Side-chain swaps in a minibinder against a Nitrospinaceae DUF4911 protein

The site on this DUF4911 domain-containing protein from Nitrospinaceae posed a problem of mixed chemistry. Its helices and adjoining loops presented tyrosines and aliphatic side chains among acidic and basic ones, so a binder had to cover nonpolar surface while leaving nearby charges either paired or in water. Every structure and outcome below comes from computation, with no measured affinity behind it.

Target sequence: MVPTDSTQWLLEVDKRDIAYIVSIFEGYDNLAVVRTIDAEQSIIELIISPDYLEDTDQLVHALSKEVYIKKIKNHPKTLN

Starting binder, 67 residues: PELSDYIRIFKNLYLAVKDNPKDKKVRRDAVRDLKKLVRALEKAGGRLARILARVVEIFIRQTEALN

Structure prediction before any mutation:
Amino acid sequence: MVPTDSTQWLLEVDKRDIAYIVSIFEGYDNLAVVRTIDAEQSIIELIISPDYLEDTDQLVHALSKEVYIKKIKNHPKTLN
Amino acid sequence: PELSDYIRIFKNLYLAVKDNPKDKKVRRDAVRDLKKLVRALEKAGGRLARILARVVEIFIRQTEALN
């Protein structure tokens, strides 16, 4: 169930880091819902509540200093 | 110390345990250091540091359950 005012981010991550990154966001589940969209290409989706968008942005920024994270806009599995 | 410094410390300890799941010494040393990380996060304060401390505590419990 996705609230209509939430924000979606698609993140490309390193395959080696996907379990670590997912574990962090699962502990943060009041901030964002995380799911793996494409395990082979290591794409994860964050569904972020409006109240927590800034916190989630800060967390992604801090993570990006230590792991590969790249926001993407278009992924073949999400274009439909 | 910044949030990213704490994330780097947690990642290193997380990987040490995940890469050595049957090594009791590695797990014990990691739990010791993870507990220090929790105390540092609680001292640093702020919303994200407190949430990260909870994440680290969950991992500590999971790691201790391997014993």
């Amino acid at each position: 169930m996705v609230p209509t005012d939430s924000t979606q981010w698609l993140l490309e991550v390193d395959k080696r880091d996907i379990a670590y990154i997912v574990s962090i966001f699962e502990g943060y589940d009041n901030l964002a819902v995380v799911r793996t969209i494409d395990a082979e290409q290591s794409i994860i989706e964050l569904i972020i509540s409006p109240d927590y968008l800034e916190d989630t942005d800060q967390l992604v920024h801090a993570l990006s200093k230590e792991v590969y994270i790249k926001k993407i806009k278009n992924h073949p599995k999400t274009l439909n | 110390p910044e949030l990213s410094d704490y994330i780097r410390i947690f990642k290193n300890l997380y990987l040490a345990v995940k890469d050595n799941p049957k090594d009791k010494k590695v797990r014990r040393d990691a739990v010791r250091d993870l507990k220090k990380l929790v105390r540092a996060l609680e001292k640093a304060g702020g919303r994200l540091a407190r949430i990260l401390a909870r994440v680290v505590e969950i991992f500590i419990r999971q790691t201790e359950a391997l014993n």

The starting binder engaged the site mainly through two helices. Helix 1 lay against target Y20, A62 and L63, with salt bridges to target D17 and E66. Helix 3 covered target I24, G27, Y28 and L31 and reached target Y52, D55 and Q58. Each mutant was made from the best design so far and compared with it, and swaps always refer to binder residues.

The first mutant combined L3D and K11L in helix 1, and computed binding went down sharply. Binder L3 had rested on target A62, while binder K11 had formed a salt bridge with target D17, touched Y20 and V67, and hydrogen-bonded to the E66 backbone. The mutant could not be placed reliably on the target. Putting a charge at a nonpolar contact and removing the lysine's polar interactions were both possible causes.

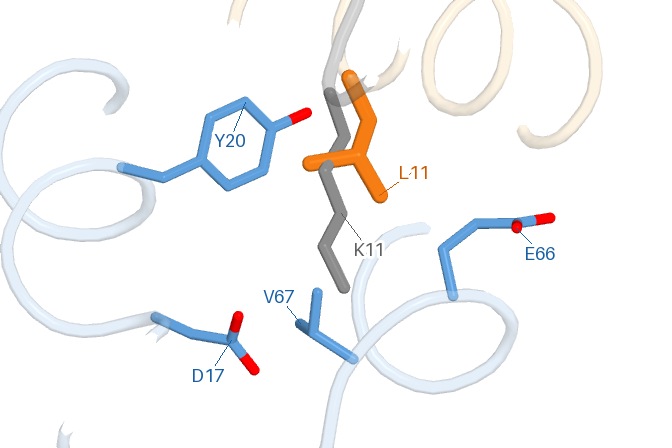
K11L is shown with the old side chain in gray, the new one in orange, and target D17, Y20, E66 and V67 in blue. The close-ups each come from a single predicted structure, whose polar contacts are dashed; the text counts only contacts that most of the models share.

Pairing L3F with I51L left predicted binding about the same. In helix 1, the phenylalanine kept the contact with target A62 and extended to L59. In helix 3, the leucine stayed on target Y28 and hydrogen-bonded to it through its own backbone, but lost the isoleucine's contact with target L31. Both positions remained hydrophobic, and neither swap was kept.

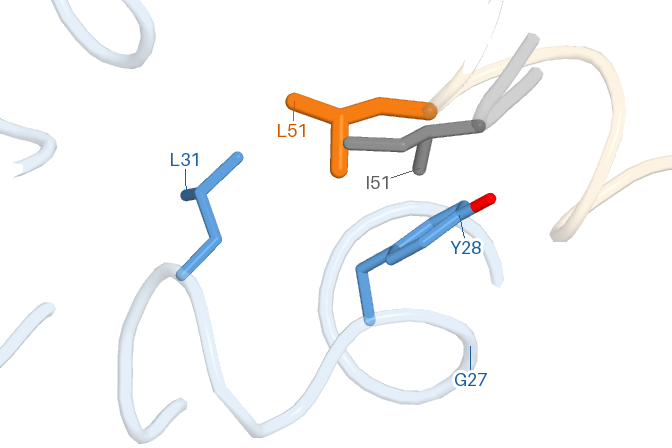
I51L is shown beside target G27, Y28 and L31.

The helix 1 swap I7Y had no appreciable predicted effect. Isoleucine had touched target A62, L63 and E66. Tyrosine gave up E66, reached target I24 and L59, and added a hydrogen bond to target Y28, while its backbone still bonded to target Y20. The cost of burying a hydroxyl may have offset the longer reach, and the starting design stayed in place.

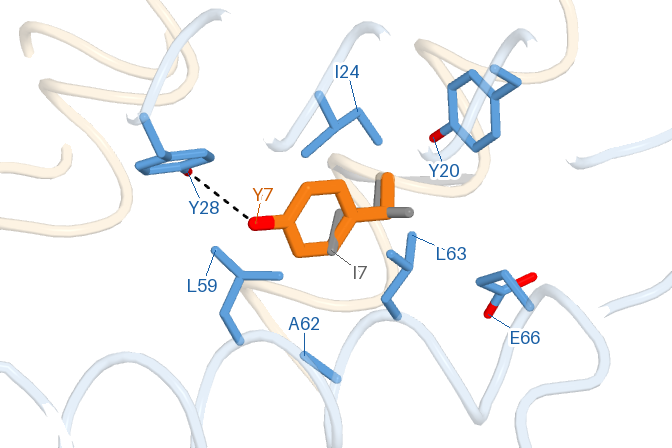
I7Y is shown among target Y20, I24, Y28, L59, A62, L63 and E66.

With R47F in helix 3, the modelled interaction got stronger. Arginine had lain against target Y52 and D55, forming a salt bridge with the latter. Phenylalanine kept both neighbours and added target L31, and binder F10 also gained a contact with target I24. A ring probably suited this leucine and tyrosine patch well enough to outweigh the lost charge pair. R47F was carried forward.

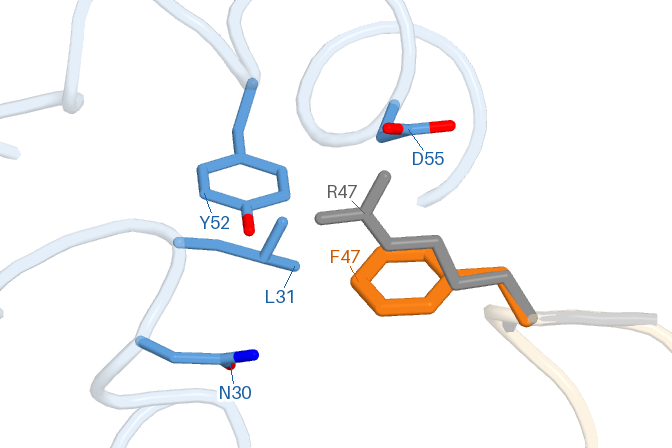
R47F is shown with target N30, L31, Y52 and D55.

R54Q, also in helix 3, left computed binding essentially level. The arginine had only grazed target G27 and D29, and the shorter, neutral glutamine made no persistent contact, suggesting that there was little to lose here. Binder F10 slipped off target I24 without evident cost. The swap was set aside.

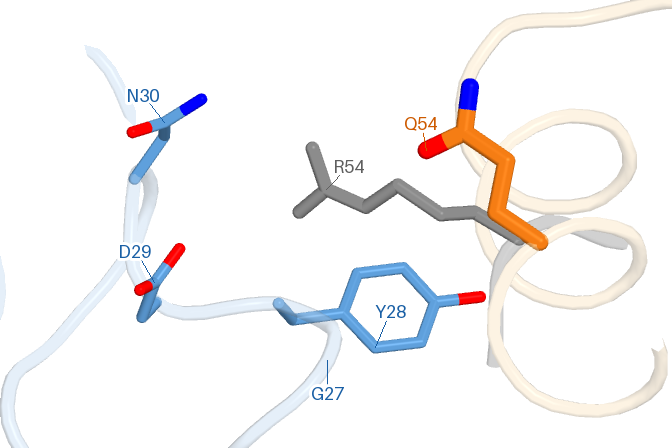
R54Q is shown near target G27, Y28, D29 and N30.

The mutant with K11L as its only new swap was predicted to bind about as tightly as the best design so far. Leucine retained the contact with target Y20 but lost V67 and the salt bridge to D17. That charge pair therefore looked dispensable, which pointed to L3D in the first mutant, although the backgrounds differed and L3D was not tested alone. Lysine was retained.

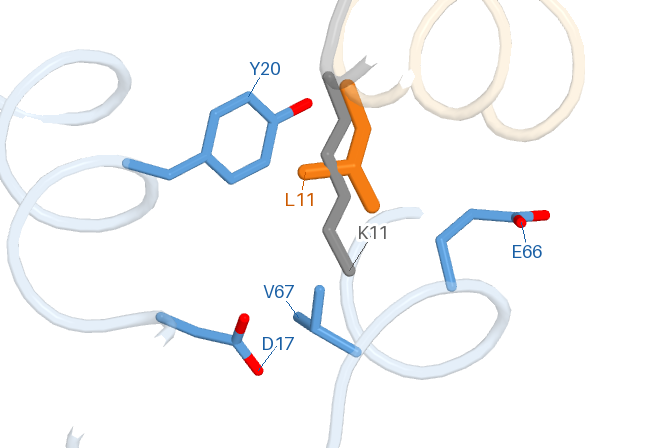
K11L is shown against target D17, Y20, E66 and V67.

After I51F, the modelled interaction was about as strong as before. In this background the isoleucine touched only target Y28, whereas the ring also covered target I24, G27 and L59. Binder F47 gained target Y28, but binder V55 left it, and the backbones of binder L48 and L52 lost their hydrogen bonds to it. The added bulk seemed to trade one set of interactions for another, and it was not adopted.

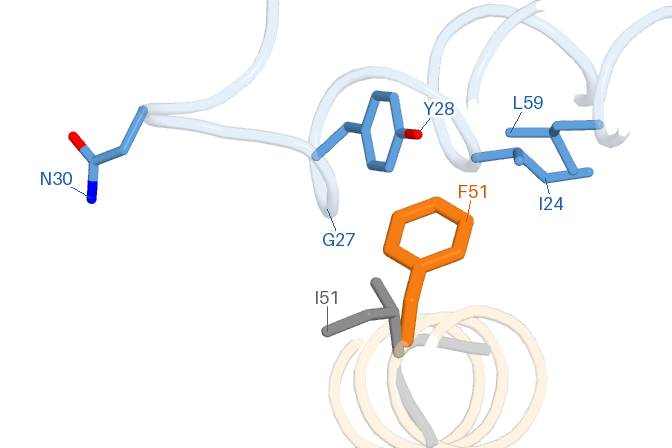
I51F is shown with target I24, G27, Y28, N30 and L59.

F10P together with K11M had a strongly negative predicted effect. Binder F10 had covered target Y20 and I24, and binder K11 had met target D17, Y20 and V67. No dependable model of the new complex emerged. Proline was the likelier culprit, since it removed an aromatic contact and lacks the amide hydrogen that a helix needs, while position 11 had already tolerated a nonpolar residue.

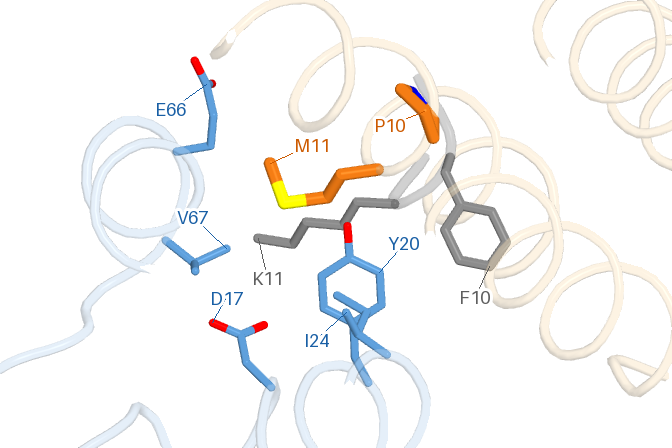
F10P and K11M are shown with target D17, Y20, I24, E66 and V67.

The mutant carrying L15F and V55A was predicted to bind more tightly. In helix 1, L15 had made no lasting contact, but phenylalanine reached target R16 and Y20, both chemically good partners for a ring. In helix 3, valine had touched target I24, G27 and Y28, and alanine kept only I24. Binder F47 gained target Y28 and binder I51 gained target G27 and L31, although the salt bridge to target D17 and the backbone hydrogen bonds to target Y28 disappeared. The new ring, a resettling of helix 3, or both could have been responsible. Both swaps were carried forward.

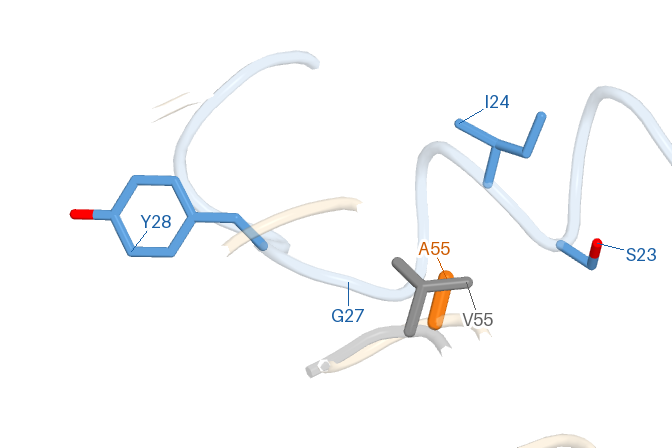
V55A is shown facing target S23, I24, G27 and Y28.

I51P made little difference to computed binding. Proline held on to target Y28 and gave up G27 and L31. Among other shifts, binder L52 moved against target Y28 and the backbone of binder L48 regained its hydrogen bond to that tyrosine. These neighbours may have compensated, though the contacts did not show why helix 3 tolerated a proline. The swap was not kept.

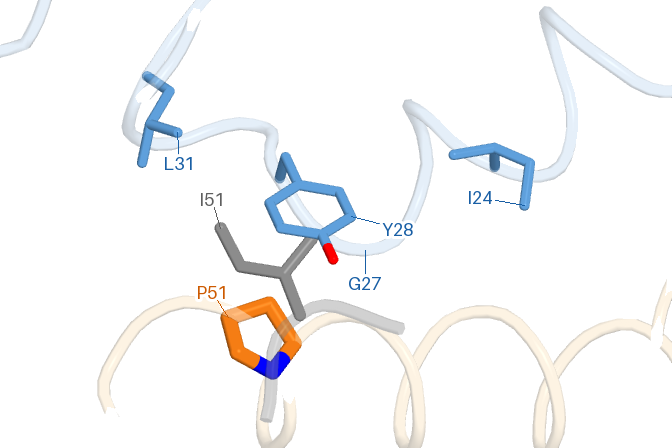
I51P is shown beside target I24, G27, Y28 and L31.

With S4Q and Y14M in helix 1, the modelled interaction got much weaker. Serine had sat against target A62 and K65, while glutamine touched K65 and hydrogen-bonded to the A62 backbone. Methionine still met target Y20, as tyrosine had. However, binder L3 lost target A62 and binder F15 lost target Y20, and helix 3 contacts shifted as well. A longer residue at position 4 or a missing ring at 14 may have unseated helix 1, but their effects could not be separated.

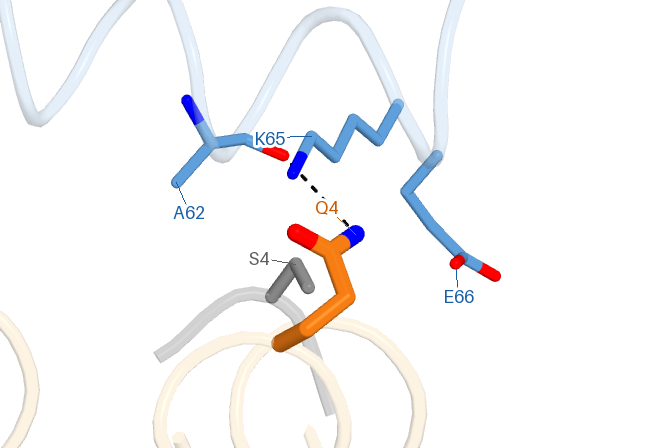
S4Q is shown with target A62, K65 and E66.

The predicted effect of L48R in helix 3 was neutral. Leucine had contacted target D55, Q58 and L59. Arginine kept D55 and Q58 and formed a salt bridge with the aspartate, but no longer touched L59. The charge pair apparently did no more than repay the lost nonpolar contact, and leucine stayed.

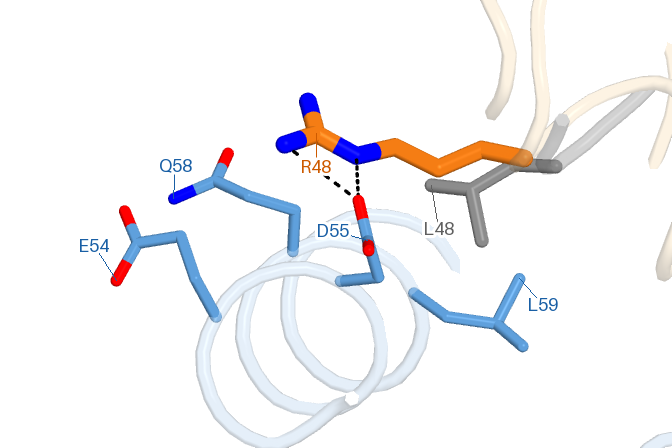
L48R is shown near target E54, D55, Q58 and L59.

Combining F10I and Y14L sent computed binding down steeply. Both binder rings had pressed against target Y20, with F10 also on target I24, and their aliphatic replacements only brushed Y20. Binder F15 lost target R16 and Y20 too. Hydrophobic character alone seemed insufficient here, probably because the branched side chains lacked the reach and flat faces of the rings. Neither swap could be blamed individually.

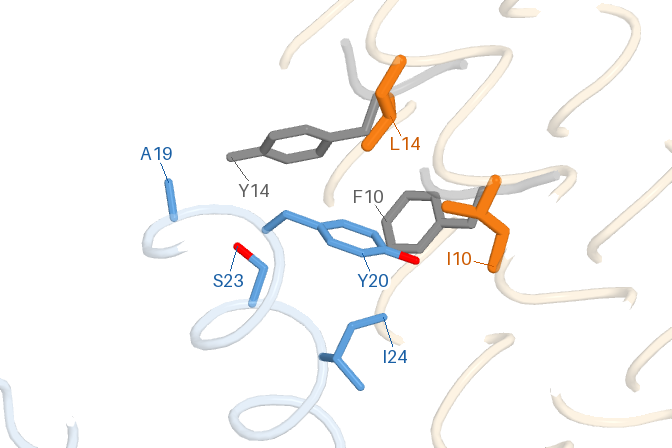
F10I and Y14L are shown with target A19, Y20, S23 and I24.

The mutant with Y14F and A55V was predicted to bind more weakly. Phenylalanine, lacking the hydroxyl, stayed on target Y20 and added A19. Valine again spread from target I24 to G27 and Y28, and the backbone hydrogen bonds to Y28 returned, but binder F15, F47 and I51 lost target R16, Y28 and G27, respectively. This fitted a preference for a small residue at binder position 55, though the missing hydroxyl could equally have mattered. Both swaps were dropped.

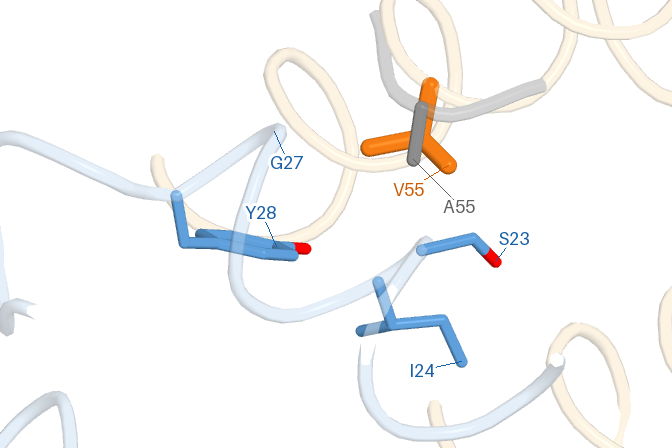
A55V is shown facing target S23, I24, G27 and Y28.

F47V left the modelled interaction roughly unchanged. Valine kept target Y52 and D55 but fell short of Y28 and L31, while binder R54 gained a hydrogen bond to the backbone of target G27. The earlier advantage over arginine thus seemed to reflect nonpolar character more than a need for a ring. Phenylalanine remained.

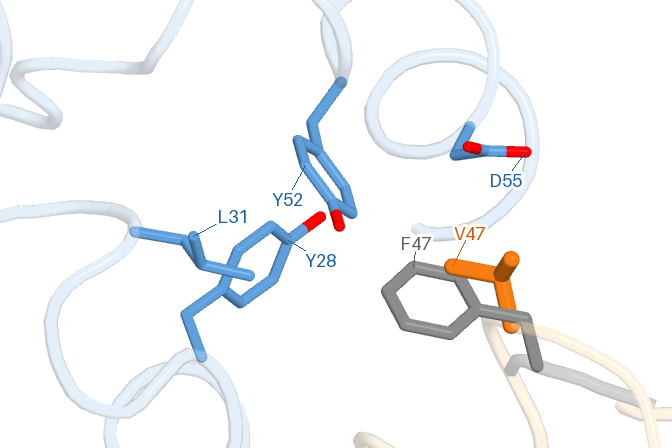
F47V is shown with target Y28, L31, Y52 and D55.

With I51G, computed binding went up. Isoleucine had touched target G27, Y28 and L31, whereas glycine scarcely reached G27 and Y28. Binder L48 now lay against target Y28, and the backbones of binder L48 and L52 both hydrogen-bonded to it. Removing the side chain may have let the tyrosine approach helix 3 closely enough to outweigh glycine's low helix propensity. The hydrogen bonds alone were not a full explanation, since they had come and gone before without tracking the outcome. I51G was carried forward.

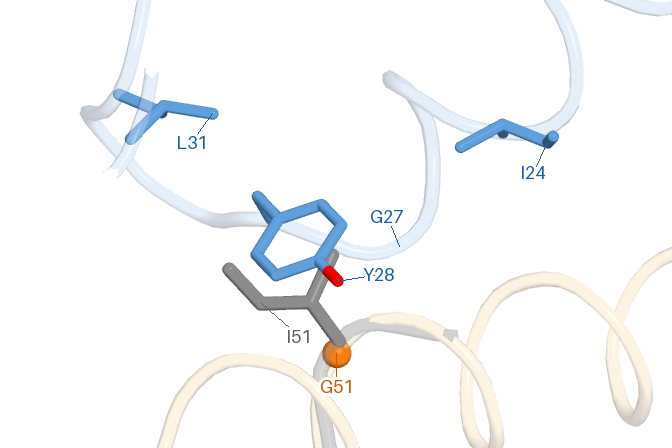
I51G is shown beside target I24, G27, Y28 and L31.

L3F with R54L produced no clear change in predicted binding. As before, phenylalanine added target L59 to the contact with A62. Leucine at binder position 54 stayed against target G27 but could not replace the arginine's hydrogen bond to its backbone. Binder L48 shifted from target Y28 and D55 to L59. Gains and losses may have cancelled, and neither swap was kept.

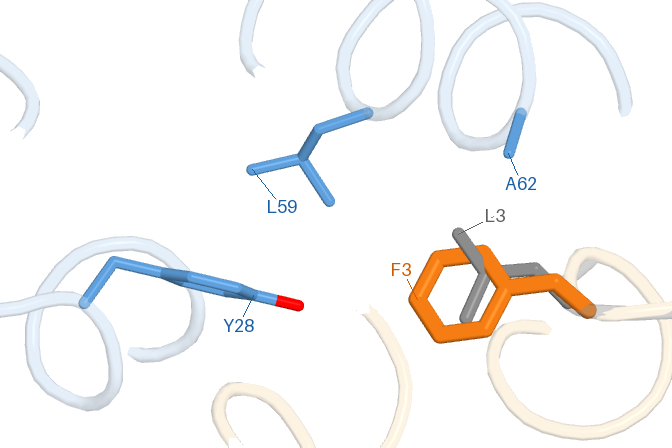
L3F is shown with target Y28, L59 and A62.

The best design overall carried L15F, R47F, I51G and V55A, and it was predicted to bind far more tightly than the start, with a confidently modelled interface.

Final sequence: PELSDYIRIFKNLYFAVKDNPKDKKVRRDAVRDLKKLVRALEKAGGFLARGLARAVEIFIRQTEALN

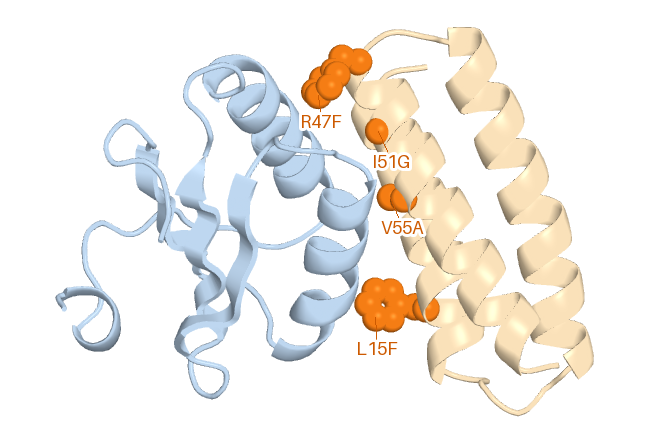
The whole final complex is shown with the target in pale blue, the binder in pale orange, and the side chains that differ from the start as orange spheres.

On helix 1, the predictions favored aromatic residues at binder positions 10, 14 and 15, gathered around target Y20 and extending to target I24 and R16. In the final model, binder Y14 also hydrogen-bonded to the backbone of target Y20, and binder D19 paired with target R16. Near target A62, the favored arrangement was a hydrophobic or aromatic residue at binder positions 3 and 7, with a small serine at 4. On helix 3, the predictions favored a nonpolar residue at 47 against target Y52, glycine at 51, where target Y28 met the neighbouring binder backbone, and, less certainly, alanine at 55 over target I24.

Extra bulk at binder positions 3, 7 and 51 brought no predicted gain, and salt bridges from positions 11, 47 and 48 appeared optional. The changes to avoid were those found in the largest predicted losses, all on helix 1 and all tested in pairs: an acidic residue at 3, a longer side chain at 4, proline at 10, and removal of the rings at 10 and 14 that faced target Y20.